# Side-chain swaps in a minibinder against a Marinobacterium anti-sigma regulatory factor

The target is an anti-sigma regulatory factor (Ser/Thr protein kinase) from Marinobacterium.

Target sequence: MSDLSLSRGAERSLQIANRHSEIPRMSLWLEQALSDMGVPSAVRFKFDLSANEAVTNIIDYAFSDERGHQIDLQLTLAGGELSLEIIDDGRAFNPLEFEAEPIPVRLEDATPGGLGVKLIRHYMDRCDYRRKDDVNHLVLVCGL

Starting binder sequence: MSDEEIDKFIEDFAEFLNRSGLMSGTFLRLYREFKANKGDKEKRERLKKKLLKAIRAIKEVLFN

Modelled complex:
Amino acid sequence: MSDLSLSRGAERSLQIANRHSEIPRMSLWLEQALSDMGVPSAVRFKFDLSANEAVTNIIDYAFSDERGHQIDLQLTLAGGELSLEIIDDGRAFNPLEFEAEPIPVRLEDATPGGLGVKLIRHYMDRCDYRRKDDVNHLVLVCGL
Amino acid sequence: MSDEEIDKFIEDFAEFLNRSGLMSGTFLRLYREFKANKGDKEKRERLKKKLLKAIRAIKEVLFN
């Protein structure tokens, strides 16, 4: 399995709105795309969990207005390495440096704490954030 | 475990995460969907499976 077609890999993309209701759609897309790429189920789970945590933080904290925004997802498998680039046009916000809000008293008032970042860093081999031309780029990487 | 025991476990774990400041965005979203879909047995079962997988992943980070 060393021909050039494998070294070029596969690519898939999805655009979602900046709403929590879009996260299940992302997860379904990820499951199908990763399955089509032959990614083992354990790796598919790691990626879905990490993408969910990252996108949740982006939706919650990267946008300060009520306007509709889009989040672009680019999935690539190349050289035995799986990467997901998550792109948003929100304010400069690194979801890997999220700091938790005060702990709410009631569960119905709960918000995400700092656990999401720990999950991402635990399950991904590499995580990179950059801001370029007023666009946030987050890359999550896991080897097969 | 019975369905009632699993439901109670999920509730207790949600409360634990909330009180500890350790709430995961993934867990919280799934938990809220689970609570909102009381009448859809098939969807609740799928959400329970996802919640239990999320709980296992969270425990690995907390205790590993």
């Amino acid at each position: 399995m060393s021909d050039l077609s494998l070294s070029r890999g596969a690519e898939r993309s999805l655009q979602i709105a900046n709403r929590h209701s879009e996260i299940p759609r992302m997860s379904l897309w990820l499951e199908q795309a990763l399955s089509d790429m032959g990614v083992p189920s354990a790796v598919r789970f790691k990626f879905d969990l990490s993408a969910n945590e990252a996108v949740t933080n982006i939706i919650d904290y990267a946008f300060s207005d009520e306007r509709g925004h889009q989040i672009d997802l680019q999935l690539t498998l190349a050289g035995g390495e799986l990467s997901l680039e998550i792109i948003d046009d929100g304010r400069a916000f690194n979801p890997l440096e999220f700091e938790a809000e005060p702990i709410p008293v009631r569960l119905e008032d709960a918000t995400p704490g700092g656990l999401g970042v720990k999950l991402i860093r635990h399950y991904m081999d590499r995580c990179d954030y950059r801001r370029k031309d007023d666009v946030n780029h987050l890359v999550l990487v896991c080897g097969l | 475990m019975s369905d009632e025991e699993i439901d109670k476990f999920i509730e207790d774990f949600a409360e634990f995460l909330n009180r500890s400041g350790l709430m995961s965005g993934t867990f919280l979203r799934l938990y809220r969907e689970f609570k909102a879909n009381k009448g859809d047995k098939e969807k609740r079962e799928r959400l329970k499976k996802k919640l239990l997988k999320a709980i296992r992943a969270i425990k690995e980070v907390l205790f590993n």

All structures and binding outcomes described here are computed predictions, with no laboratory measurement behind them.

## R32K and K53Y

Swapping R32K and K53Y into the starting binder, the first template, is predicted to weaken binding. In the template, R32 hydrogen-bonds to the backbone of target E108 and A110, while K53 rests against target F45. Lysine may not bridge those backbone groups as arginine does, but the variant cannot be placed reliably, and neither swap is isolated.

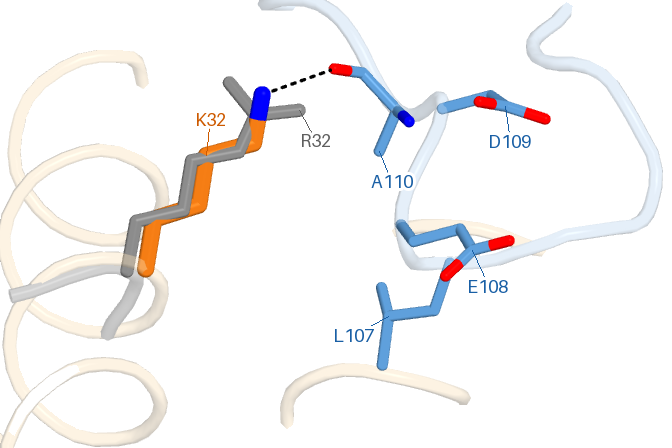
Binder swap R32K, with the old side chain gray, the new one orange, and target L107, E108, D109 and A110 blue. Throughout, dashed lines are the polar contacts of just the one model drawn; the discussion ignores those that don't recur across predictions.

## R29A and I58V

With R29A and I58V, predicted affinity is much lower. Binder R29 normally lies against target I23 and hydrogen-bonds to target N52, and binder I58 meets target L115 and L119. Both swaps shorten interface side chains, a plausible cost, although the modelled complex is too uncertain to show what remains.

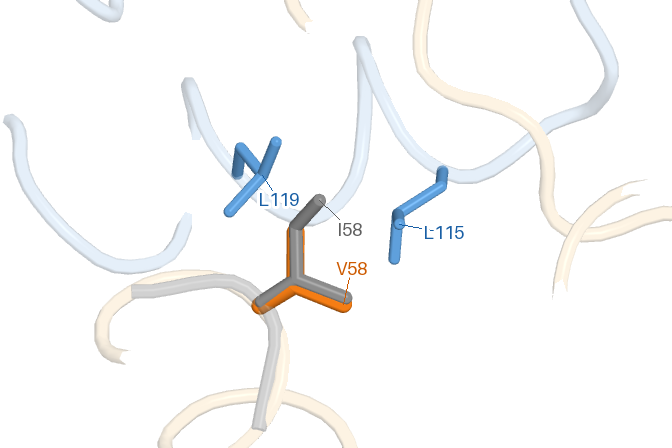
Binder swap I58V beside target L115 and L119.

## E15H and G21L

E15H with G21L leaves predicted affinity about the same. Both positions start at the margin of the interface; now binder H15 leans on target L107, and binder L21 on target P102 and P104. Elsewhere, binder N18 gains a hydrogen bond to the target V105 backbone, while binder T26 loses its packing against target N52. The added contacts bring no net benefit, and the template stays.

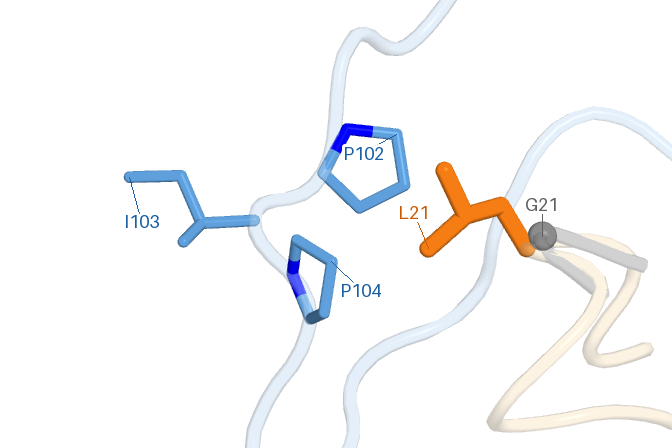
Binder swap G21L near target P102, I103 and P104.

## A14T and R32Q

The variant carrying A14T and R32Q is a poorer predicted binder. Its placement is unreliable, so the fate of binder A14's contact with target L107 is unknown. Like lysine, glutamine lacks the guanidinium group that binder R32 offers the target backbone, which may explain both setbacks.

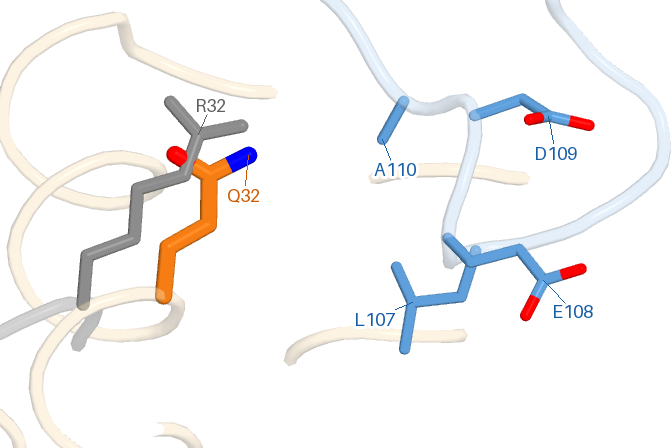
Binder swap R32Q alongside target residues L107 to A110.

## R19Y and V61L

R19Y and V61L together lower predicted affinity. Binder R19 only grazes target I103, whereas Y19 hydrogen-bonds to the target V105 backbone. Binder L61 keeps valine's contacts with target L119 and H122 and adds target L115 and K118. These gains do not explain the decline.

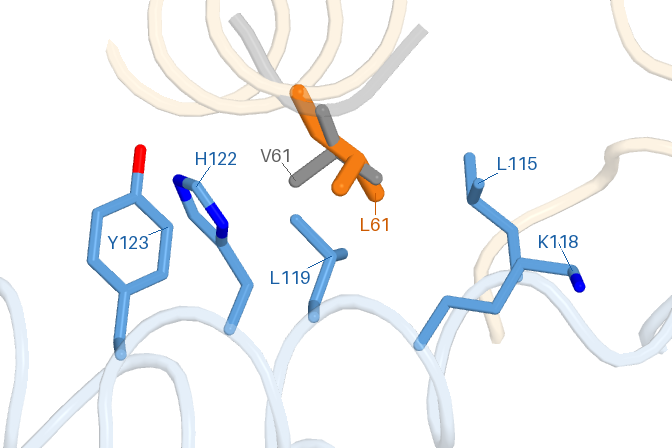
Binder swap V61L among target L115, K118, L119, H122 and Y123.

## L28A and A57G

With L28A and A57G, the binder is predicted to bind far more weakly. Template L28 covers target A110 and T111, and template A57 sits against target F45 and Y123. No dependable arrangement emerges for the variant. Both swaps remove nonpolar surface, and glycine may also loosen the binder's third helix.

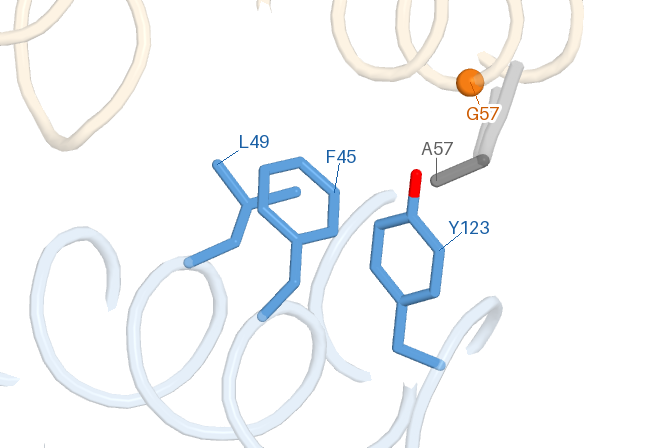
Binder swap A57G facing target F45, L49 and Y123.

## L22Q and E60V

Combining L22Q with E60V is predicted to strengthen binding. Binder residue 22 remains peripheral, near target L115. Binder E60's hydrogen bond and packing with target Y123 give way to V60 packing against target H122, and binder V61 and L62 gain contacts with target K118 and L115, respectively. An uncharged residue may let this helix end settle closer. The variant becomes the template.

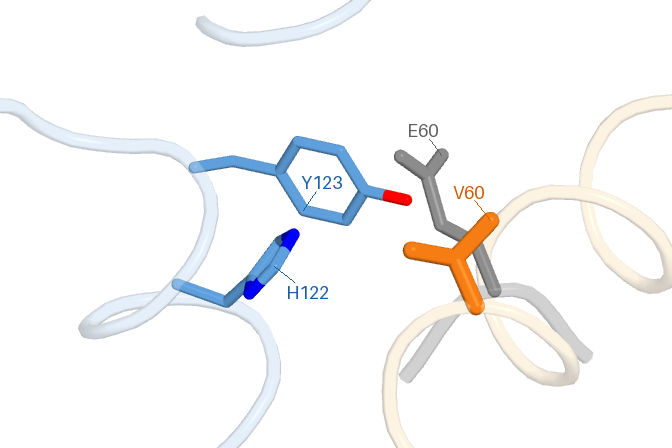
Binder swap E60V next to target H122 and Y123.

## A14S and F27H

A14S plus F27H gives a much poorer predicted binder. Binder S14 loses alanine's steady contact with target L107, while residue 27 only skims target E53 before and after. A polar serine may suit that leucine poorly, or histidine may disturb the binder's own core.

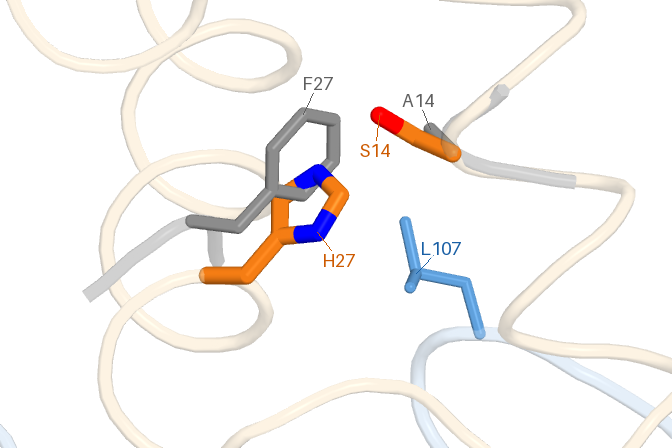
Binder swaps A14S and F27H, shown with target L107.

## E11P and E15K

Predicted affinity is essentially unchanged by E11P and E15K. Binder residue 11 has no lasting target contact in either form, and K15, like E15, merely brushes target L107. Neither negative charge appears important, and the template is retained.

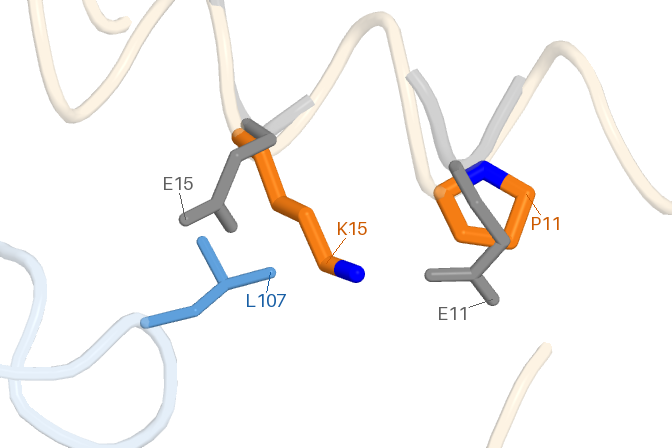
Binder swaps E15K and E11P, shown with target L107.

## A57W and V60I

The A57W and V60I variant is predicted to bind more weakly. Binder W57 retains alanine's contacts and also reaches target A42 and K46, but I60 has only a glancing contact with target H122, where V60 packs. The bulky indole may prop the helix away from the target.

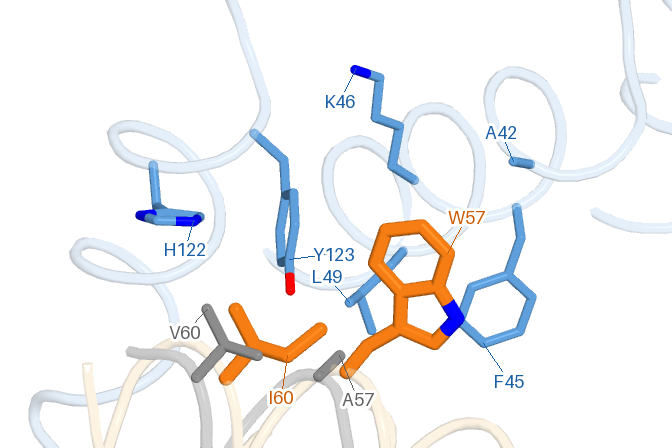
Binder swaps A57W and V60I with target A42, F45, K46, L49, H122 and Y123.

## F9Y and N18V

F9Y and N18V together raise predicted affinity. Binder residue 9 stays off the interface. Binder V18 gives up asparagine's hydrogen bond to the target V105 backbone but still meets target L107, arguably a better partner for a nonpolar side chain. Binder Q22 settles against target L115, and binder R32 loses its bond to target E108. Either swap could be responsible, and both enter the template.

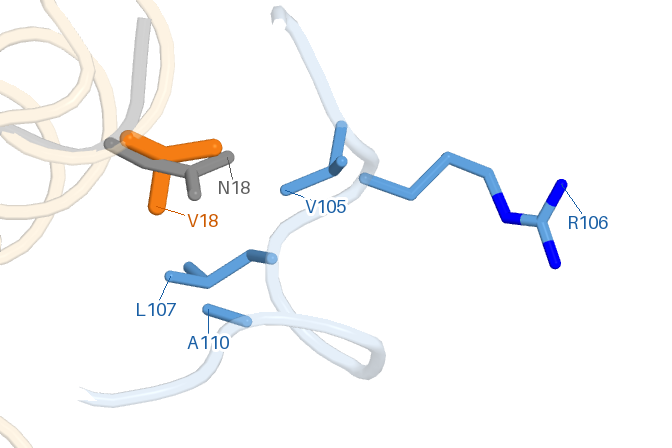
Binder swap N18V near target V105, R106, L107 and A110.

## Q22L and G25A

With Q22L and G25A, the variant is predicted to bind more tightly. The restored binder L22 contacts target G114 as well as L115. Binder A25 keeps glycine's backbone hydrogen bond to target E53 and now nestles against target E53, T56 and P112, suggesting that its methyl fills a small gap. Binder T26 gains a hydrogen bond to the target L49 backbone, and binder R32 recovers its bond to target E108. The pair is carried forward as the new template.

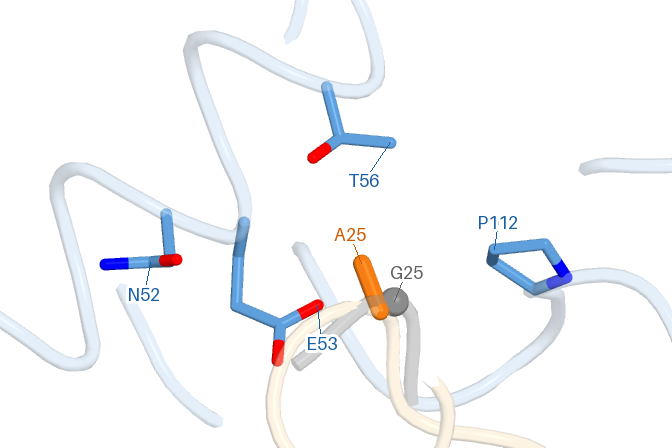
Binder swap G25A among target N52, E53, T56 and P112.

## R29K and V61L

Predicted affinity falls sharply with R29K and V61L. Binder K29 still touches target I23 but lacks arginine's hydrogen bond to target N52. Binder L61 keeps valine's partners, yet its neighbours V60 and L62 lose target H122 and L115, and binder R32 releases target E108. A missing hydrogen bond and a crowded helix end could both contribute.

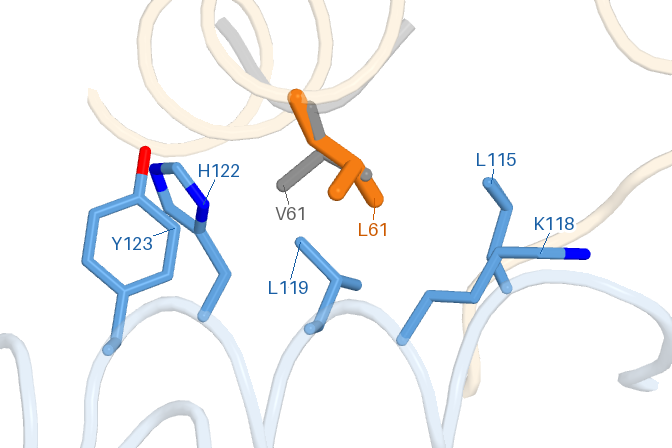
Binder swap V61L facing target L115, K118, L119, H122 and Y123.

## T26H and A57V

T26H and A57V make little difference to predicted binding. Binder H26 trades threonine's hydrogen bonds to target L49 and E53 for one to target D48, while its backbone bond to target E53 persists. Binder V57 preserves alanine's contacts with target F45 and Y123. The exchanges seem to balance, and neither swap is kept.

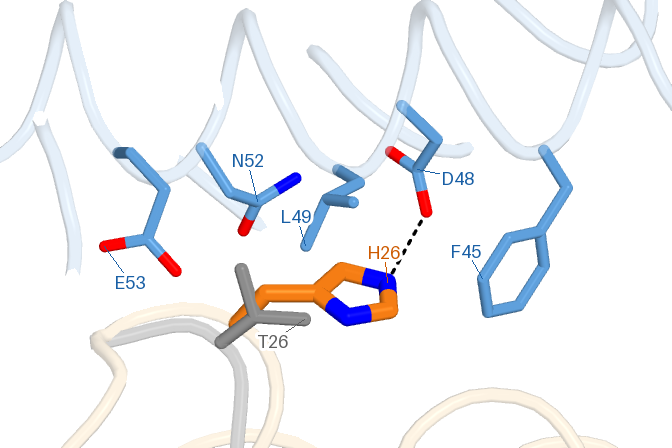
Binder swap T26H with target F45, D48, L49, N52 and E53.

## E15L and A54Q

E15L with A54Q is predicted to weaken binding greatly. Binder L15 lies against target L107, as E15 does in this template, and residue 54 shifts its faint contact from target F45 to L49. Binder L22, M23 and A25 lose packing against target G114, T111 and E53, respectively. The longer glutamine may displace this central segment, though its effect is not isolated.

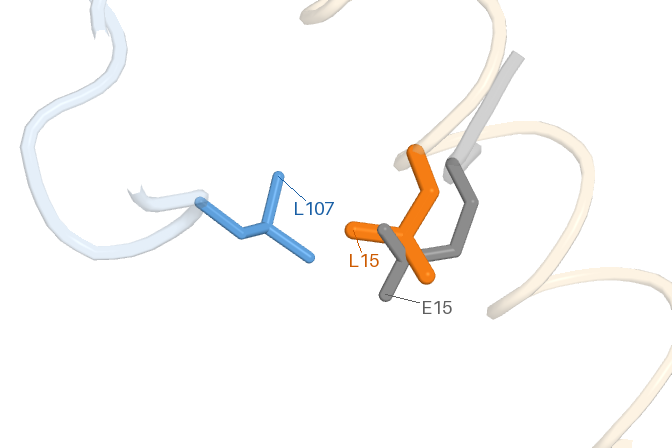
Binder swap E15L beside target L107.

## A14L and I58V

Introducing A14L and I58V yields a poorer predicted binder. Binder residue 14 still meets target L107, and residue 58 still meets target L115 and L119, but binder E15 slips off target L107. The contacts explain little, although both variants containing I58V fare badly, hinting that valine underfills this site.

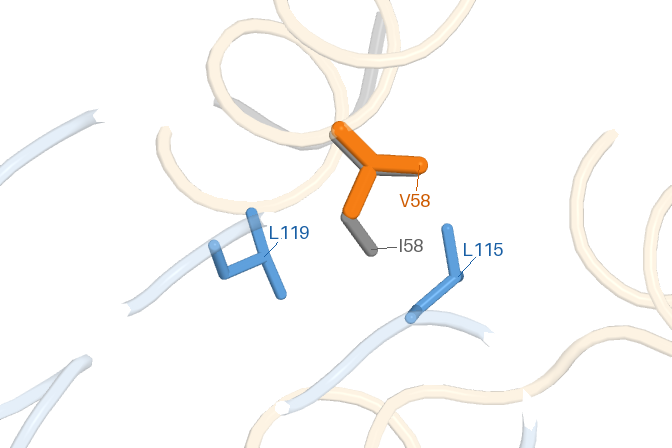
Binder swap I58V against target L115 and L119.

## A25S and L28F

The variant with A25S and L28F is predicted to bind much more weakly. Binder S25 adds a hydrogen bond to target E53 but loses alanine's packing against target E53 and P112. Binder F28 makes no stable contact where leucine covers target A110, T111 and P112. The new polar bond apparently cannot replace a close fit to this loop.

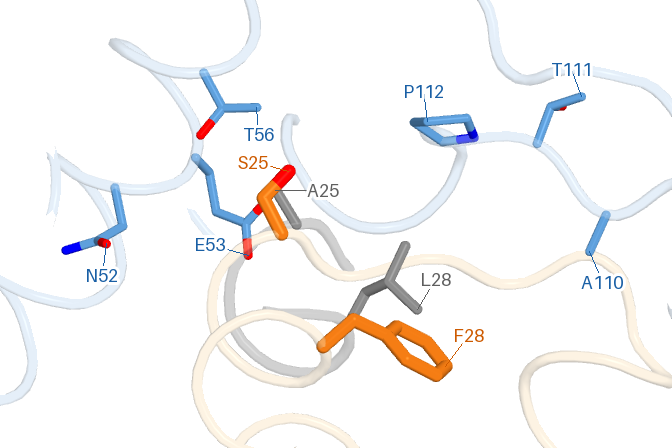
Binder swaps A25S and L28F with target N52, E53, T56, A110, T111 and P112.

## E11R and K53H

Predicted affinity holds steady with E11R and K53H. Binder R11 loses glutamate's slight contact with target L107, and H53 rests on target F45 as lysine does. That ring seems to need a packing partner more than a charge. The template is unchanged.

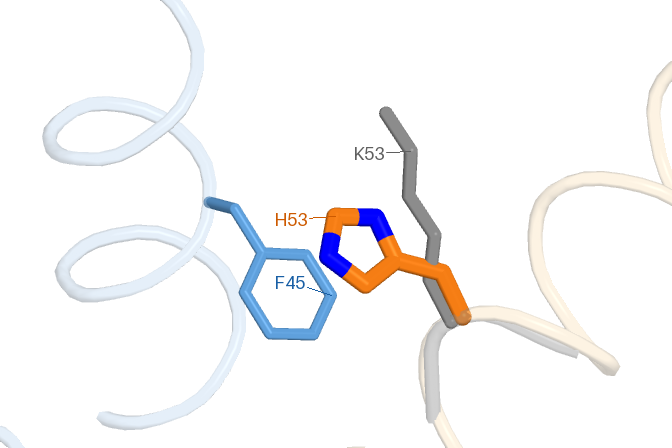
Binder swap K53H next to target F45.

## A14I and T26Q

A14I and T26Q give a comparable predicted binder. Binder I14 maintains alanine's contact with target L107, so a larger side chain can fit. Binder Q26, like histidine, replaces threonine's side-chain hydrogen bonding with a bond to target D48 and keeps the backbone bond to target E53. Binder E15, S24 and L28 lose some packing at no evident net cost. The swaps are not adopted.

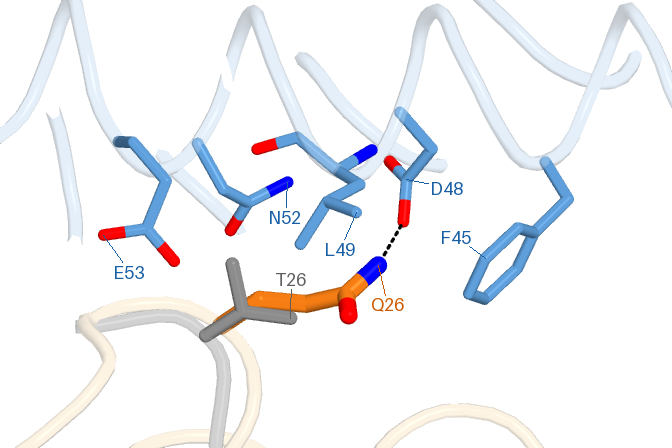
Binder swap T26Q among target F45, D48, L49, N52 and E53.

## F9Y, N18V, G25A and E60V combined

The best design overall is the template produced by Q22L and G25A. It differs from the start by F9Y, N18V, G25A and E60V, has a confidently modelled interface, and is predicted to bind far more tightly.

Final binder sequence: MSDEEIDKYIEDFAEFLVRSGLMSATFLRLYREFKANKGDKEKRERLKKKLLKAIRAIKVVLFN

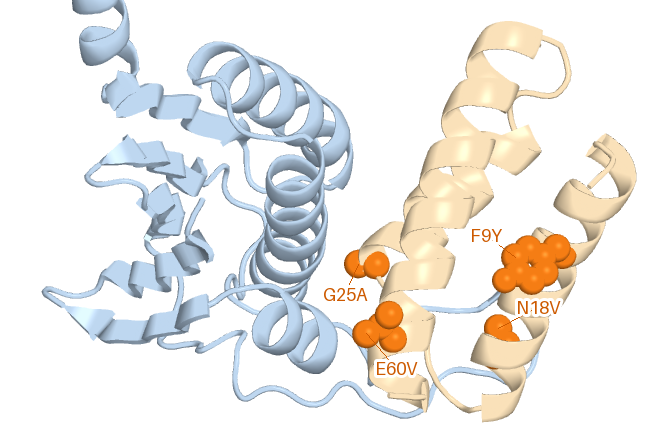
The final complex, with the target pale blue, the binder pale orange, and side chains that differ from the start as orange spheres.

## What the predictions favor

Against the target loop from I103 to L115, the predictions favor nonpolar binder residues: alanine or isoleucine at 14, valine at 18 and leucine at 28, alongside the unvaried M23 and Y31. Binder R32 supplies hydrogen bonds to that loop's backbone.

Around target N52 and E53, they favor binder A25 and R29, with S24 and the backbone of residues 25 and 26 bonding to target E53. Binder position 26 accepts threonine, histidine or glutamine. Across target F45, L115, L119, H122 and Y123, they favor closely sized aliphatic binder residues: alanine or valine at 57, then I58, V60, V61 and L62. Lysine or histidine serves at binder position 53.

Because the swaps come in pairs, these preferences are inferences. On that basis, the predictions disfavor replacing binder R29 or R32, placing polar residues at 14, 25, 27 or 54, resizing L28, I58 or V61, and using glycine or tryptophan at 57. Additional contacts alone do not ensure higher predicted affinity.